# A helical minibinder for Pseudonocardia RelE

The chemical problem at this site was how to fit helices against strands and loops where nonpolar side chains lie among polar groups. Covering the former is favorable, but burying the latter without a partner is costly. The target was RelE, the mRNA-degrading endonuclease of a Pseudonocardia RelBE toxin-antitoxin system. Binding was never measured; all structures and outcomes here were computed.

Target sequence: MSYTIKVYPEVQAAIANLPPAGRTALAELYTVLELTPWAGPSVNPVANPDGELRNLPFGPDAAGLLTYLVLERDDEVHLVSLLWAG

Starting binder, 72 residues: MSEEERKEREQIRKFLEQLLNFKKRFGDSPDFKGLIRGMIELARRQGLPKAVEILEKILKGEMSEEEIRKYL

Backbone model:
């Protein structure tokens, strides 16, 4: 079973501004998001380790940070925040 | 303004835009604070000391939304 990725408008804008290295790194994450989205760490691992909101560093030197919501009931992953600081 | 200052201001703006968009969608919650902590870790790793300072103030509740908007 795989998850459908939905991209919020502010993340669409952030993707459009990624440099080539950032776009490549994000593309490599899509397999994780589509197949094993729970592998990303919780945004609040102490208080809410099983929460639906995940906060995944990515890319070389962890220069990217992707925040996404796992909607298990709907088999969806929603990309809610994207930063690239490299 | 130096090129380095301009680049860091641009990153600060991006951080704060994403943070405010998140707050609008999901509210002020422990998860919102978790996002801020993740952003602080990113900013430290990438050598953005002013961004760290601003994000830490926001995490502590020491920066108003009006002050945040000055960076946008």
């Amino acid at each position: 079973m795989s998850y459908t990725i939905k991209v919020y408008p502010e993340v669409q804008a952030a993707i459009a501004n990624l440099p080539p290295a950032g776009r490549t790194a994000l593309a490599e994450l899509y397999t994780v998001l589509e197949l094993t989205p729970w592998a990303g760490p919780s945004v609040n691992p102490v208080a809410n380790p099983d929460g639906e909101l995940r906060n995944l560093p990515f890319g070389p030197d962890a220069a990217g940070l992707l925040t996404y919501l796992v909607l298990e009931r709907d088999d969806e992953v929603h990309l809610v925040s994207l930063l690239w600081a490299g | 303004m130096s090129e380095e200052e301009r680049k860091e201001r641009e990153q600060i703006r991006k951080f704060l835009e994403q943070l405010l968009n998140f707050k609008k969608r999901f509210g002020d919650s422990p998860d919102f604070k978790g996002l801020i902590r993740g952003m602080i870790e990113l900013a430290r790793r990438q050598g953005l000391p002013k961004a760290v300072e601003i994000l830490e103030k926001i995490l502590k509740g020491e920066m108003s939304e009006e002050e945040i908007r000055k960076y946008l």

Binder helix 1 lay along target L82 to A85 and reached Y8 and E10, while helix 2 ran from target V43 to the loop around A63. All replacements were in the binder, each mutant being made from the running best.

(1) K14V+F26V+M39Y scored far below the starting design. In helix 2, Y39 kept methionine's contact with target L83, added L65 and hydrogen-bonded to S81, but binder Q18 lost its bonds to target S81 and L82. In helix 1, position 14 stayed peripheral and V26 no longer reached target V80. Crowding by tyrosine or the missing phenylalanine may have been responsible.

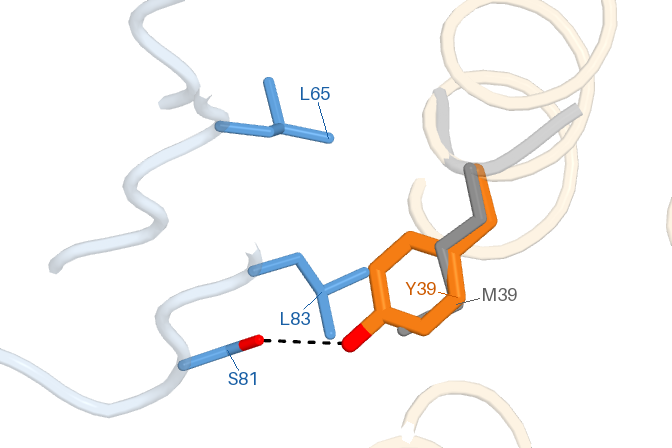
M39Y beside target L65, S81 and L83, with the old side chain gray, the new one orange and target residues blue. In every panel, a dashed line is a polar contact in that particular model; a bond that most other predictions lack is treated as absent in the text.

(2) N21A+L42F was predicted to bind more tightly and became the running best. A21 in helix 1 still touched target E10. In helix 2, F42 retained leucine's contacts with target A63, L83 and A85 and added G64 and L65, suggesting that a broad ring covered this patch better. Binder F26 also gained target Y8 and L69, and binder R37 bonded to target N44.

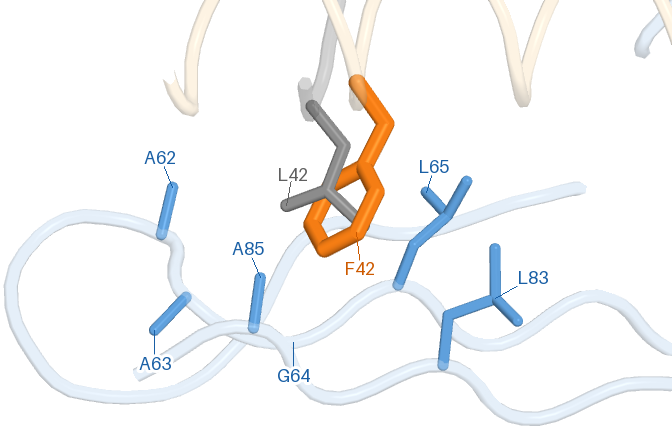
L42F among target A62, A63, G64, L65, L83 and A85.

(3) For A21K+F26V+P30S, predicted affinity was much lower. K21 only grazed target E10 despite their opposite charges, and V26 lost the ring's contacts with target Y8, L69 and V80. S30 in helix 2 added a hydrogen bond to target N44, which apparently could not compensate.

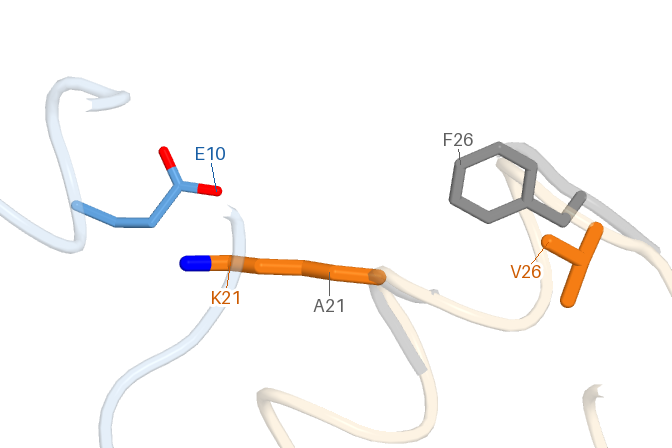
F26V and A21K with target E10, the old binder laid onto the new pose.

(4) Q18S+F22Y, both in helix 1, was inferior by the score. Serine bonded to target S81 but lacked glutamine's reach to the backbone of E10 and L82. Y22 kept target L53 and lost V80, perhaps because its hydroxyl suited this nonpolar surface poorly.

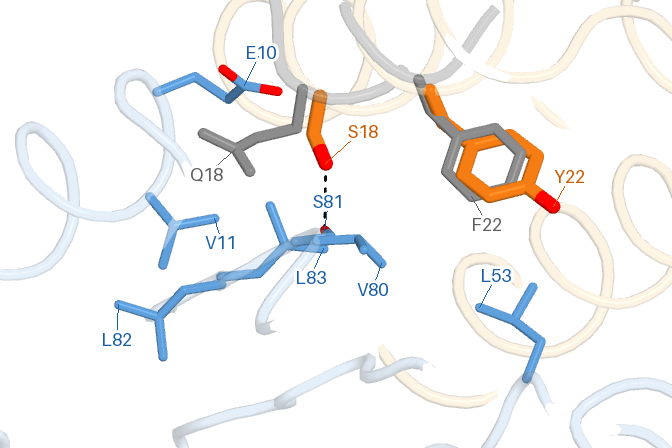
Q18S and F22Y near target E10, L53, V80, S81 and L82.

(5) A21K+P30T+F42S scored far below the running best. No reliable pose emerged, so its contacts could not be read. Serine plausibly left bare the target patch that F42 had covered, although the changes beside target E10 and N44 may also have contributed.

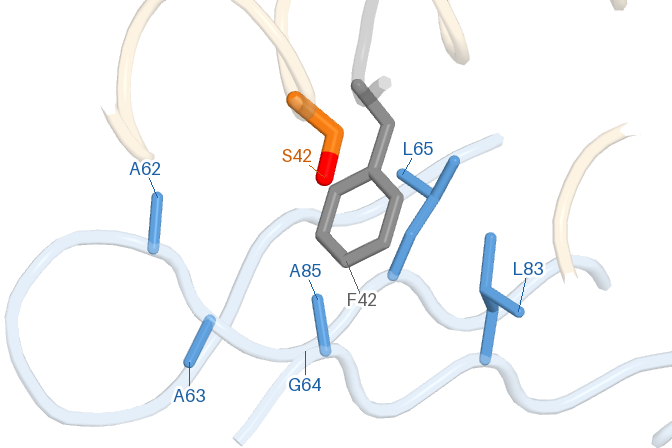
F42S with target A63, G64, L65, L83 and A85.

(6) G34L+G38V was predicted to bind more weakly. These helix 2 glycines had only brushed the target, whereas L34 rested on target V43 and N44, and V38 on V43. Binder Q18 and F22 lost contacts with target L83 and L53 respectively, as though the added bulk had propped the binder away.

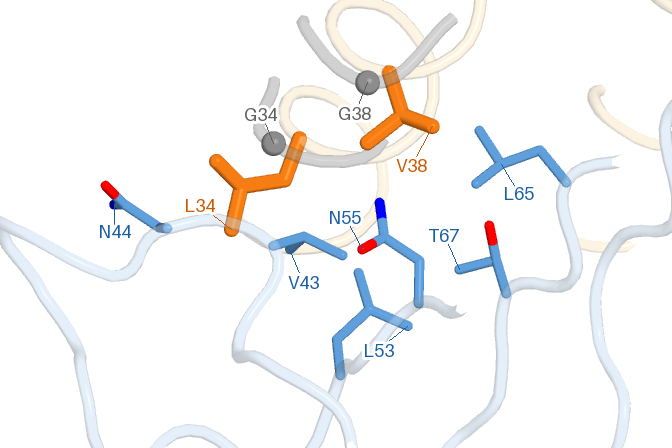
G38V and G34L near target V43, N44, N55 and L65.

(7) P30E+L35H left predicted affinity about the same, and the running best stood. In helix 2, H35 lay against target T67 as leucine had, a polar neighbor compatible with either. Position 30 and binder R37 lost their bonds to target N44, while binder D31 gained one to target N48.

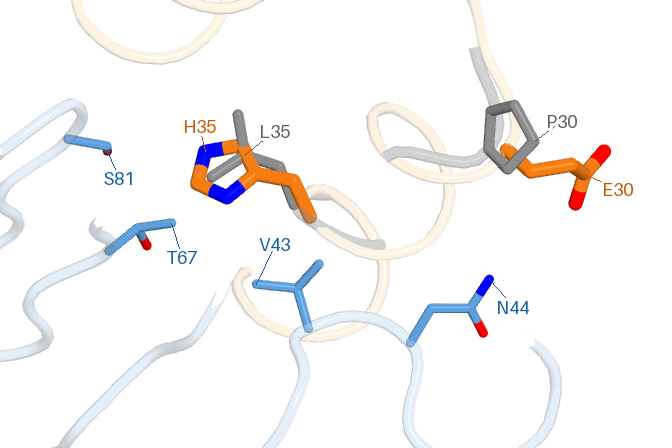
L35H and P30E near target V43, N44 and T67.

(8) Q18M+Q46H scored level with the running best and was not kept. M18 traded glutamine's backbone hydrogen bonds for packing against target E10, S81 and L82, possibly an even exchange. H46 in helix 2 preserved both the bond to the target A62 backbone and the contact with A85.

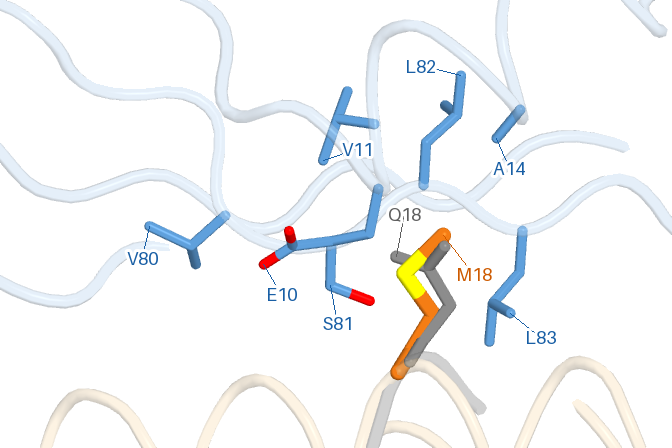
Q18M among target E10, V11, S81, L82 and L83.

(9) With K14D+L35H, the score hardly moved, and neither replacement was retained. K14 had scarcely met target L83 and D14 made no lasting contact, which probably explains why charge reversal was tolerated. H35 again took leucine's place on target T67.

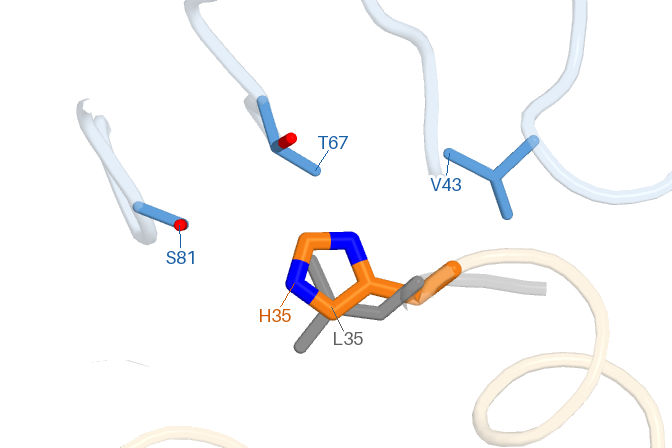
L35H with target V43, T67 and S81.

(10) Q18M+F26L+F42L was greatly inferior by the score. The model could not place it with confidence. Since M18 had been tolerated in mutant 8, the likelier cause was the shrinking of the two rings, one beside target Y8 and L69, the other beside G64 and L65.

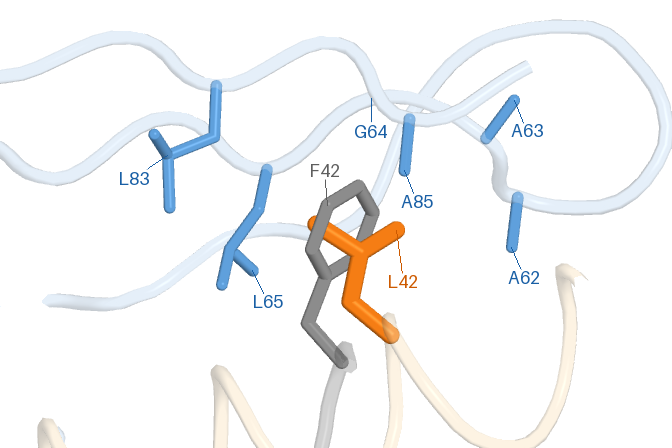
F42L with target A63, G64, L65, L83 and A85.

(11) Q11F+F42Y was predicted to bind about as tightly as the running best, which remained. In helix 1, F11 exchanged a bond to the target W84 backbone for packing on L83 and A85. Y42 kept phenylalanine's contacts and hydrogen-bonded to the backbone of target A63 and A85, so its hydroxyl appeared to be accommodated.

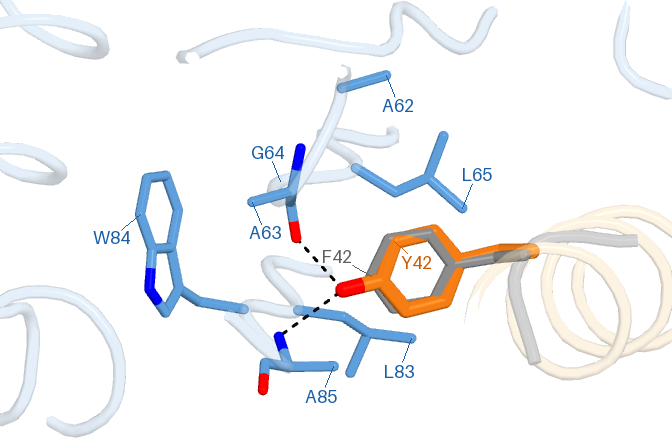
F42Y among target A63, G64, L65, L83 and A85.

(12) Predicted affinity was lower for Q11L+F22M. L11 touched target A85 but could not bond to W84, and flexible M22 moved from target L53 and V80 to T67 and S81. Because mutant 11 had tolerated losing the W84 bond, removal of the F22 ring seemed the more probable cause.

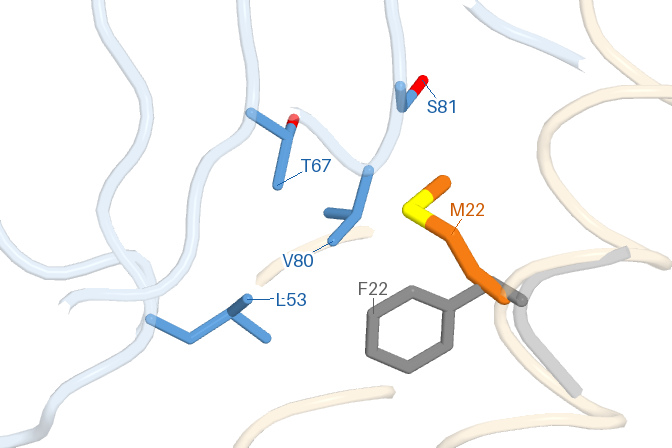
F22M near target L53, T67, V80 and S81.

(13) G34S+Q46N scored below the running best. S34 pressed on target V43, and the helix 2 bonds from P30 and R37 to target N44 disappeared. N46 still touched target A85 but, one methylene shorter than glutamine, missed the A62 backbone. Either change could have mattered.

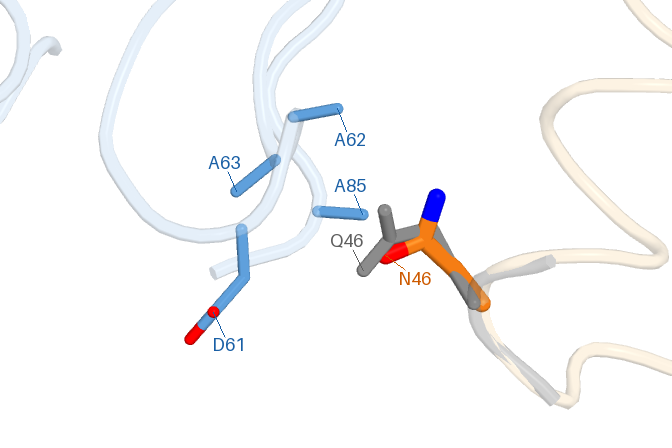
Q46N near target D61, A62, A63 and A85.

(14) F15Y+D31S+R45V was predicted to bind far more weakly. Y15 in helix 1 stayed on target L83. In helix 2, S31 lost aspartate's bond to target N44 and most of its contact with L53, while neither residue at 45 engaged the target steadily. These modest changes did not clearly explain so large a fall.

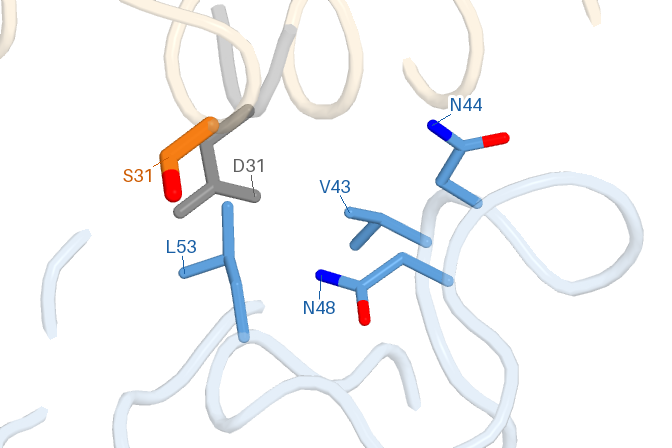
D31S near target V43, N44, N48 and L53.

(15) F15A+Q18M+L48F was superior by the score and became the running best. A15 still touched target L83, and M18 exchanged backbone bonds for packing on target E10, V11 and S81. In the loop after helix 2, F48 reached target A85, which leucine had not. As M18 had brought no gain in mutant 8, the smaller residue at 15 or the new ring may have helped, alone or together with it.

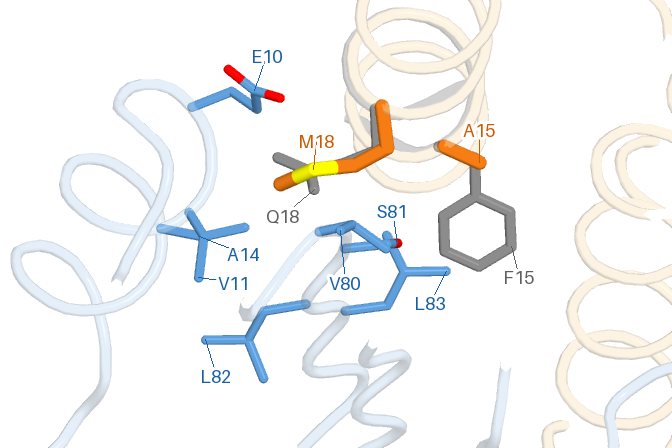
Q18M and F15A near target E10, V11, S81 and L83.

(16) Q11E+R25F+R37E scored far below the new running best. Its placement was too uncertain to interpret. Q11 had bonded to the target W84 backbone and R37 to N44, while R25 in helix 1 had lain on target Y8 and formed a salt bridge with E10. Losing both arginines and adding two carboxylates plausibly disfavored an already acidic target.

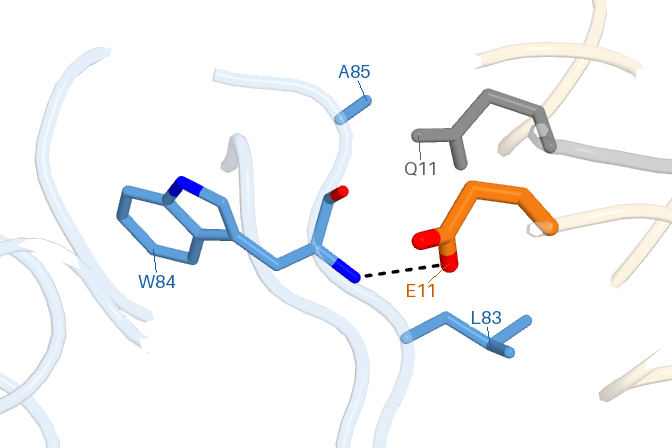
Q11E with target L83, W84 and A85.

(17) For F26L+D31V+Q46I, predicted affinity was much lower. Again there was no dependable pose. The replacements removed the ring on target Y8 and L69, the aspartate beside L53 and the amide bonded to the A62 backbone, and their effects could not be separated.

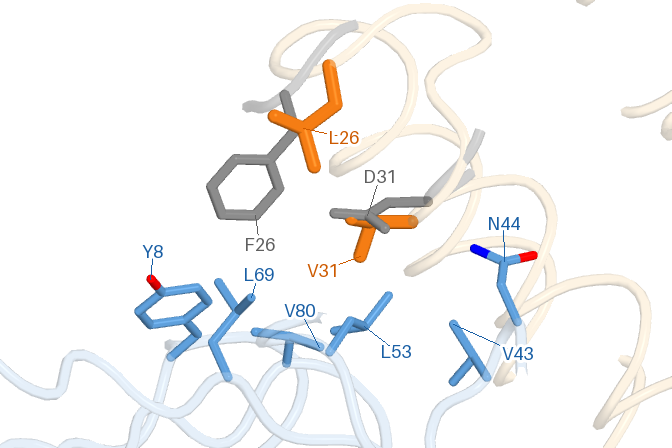
D31V and F26L near target Y8, N44, L53 and L69, the mutant laid onto the earlier design's pose.

The best design overall was mutant 15, which carried F15A+Q18M+N21A+L42F+L48F. It scored above the start and had a confidently predicted interface.

Final binder: MSEEERKEREQIRKALEMLLAFKKRFGDSPDFKGLIRGMIEFARRQGFPKAVEILEKILKGEMSEEEIRKYL

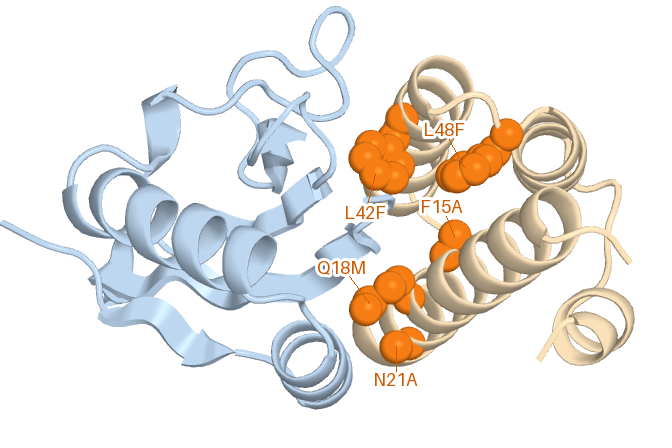
The final complex, with the target pale blue, the binder pale orange and side chains that differ from the start as orange spheres.

The predictions favored aromatic rings at three binder positions: F22 on target L53 and V80, F26 on target Y8 and L69, and phenylalanine or tyrosine at 42 on target A63 to L65, L83 and A85. Every mutant lacking F26 fared far worse, though no replacement was tested alone. The best arrangement also had alanine at 15 and 21, methionine at 18 and 39, and F48 against target A85.

At the polar edges, the predictions favored keeping R25 opposite target E10, D31 near target L53, and glutamine or histidine at 46 to reach the target A62 backbone. Binder positions 11, 14 and 35 tolerated some variation. The changes to avoid, as modelled, were shrinking the three rings, adding side chains at binder G34 and G38, and stripping the binder's interfacial arginines while adding negative charge.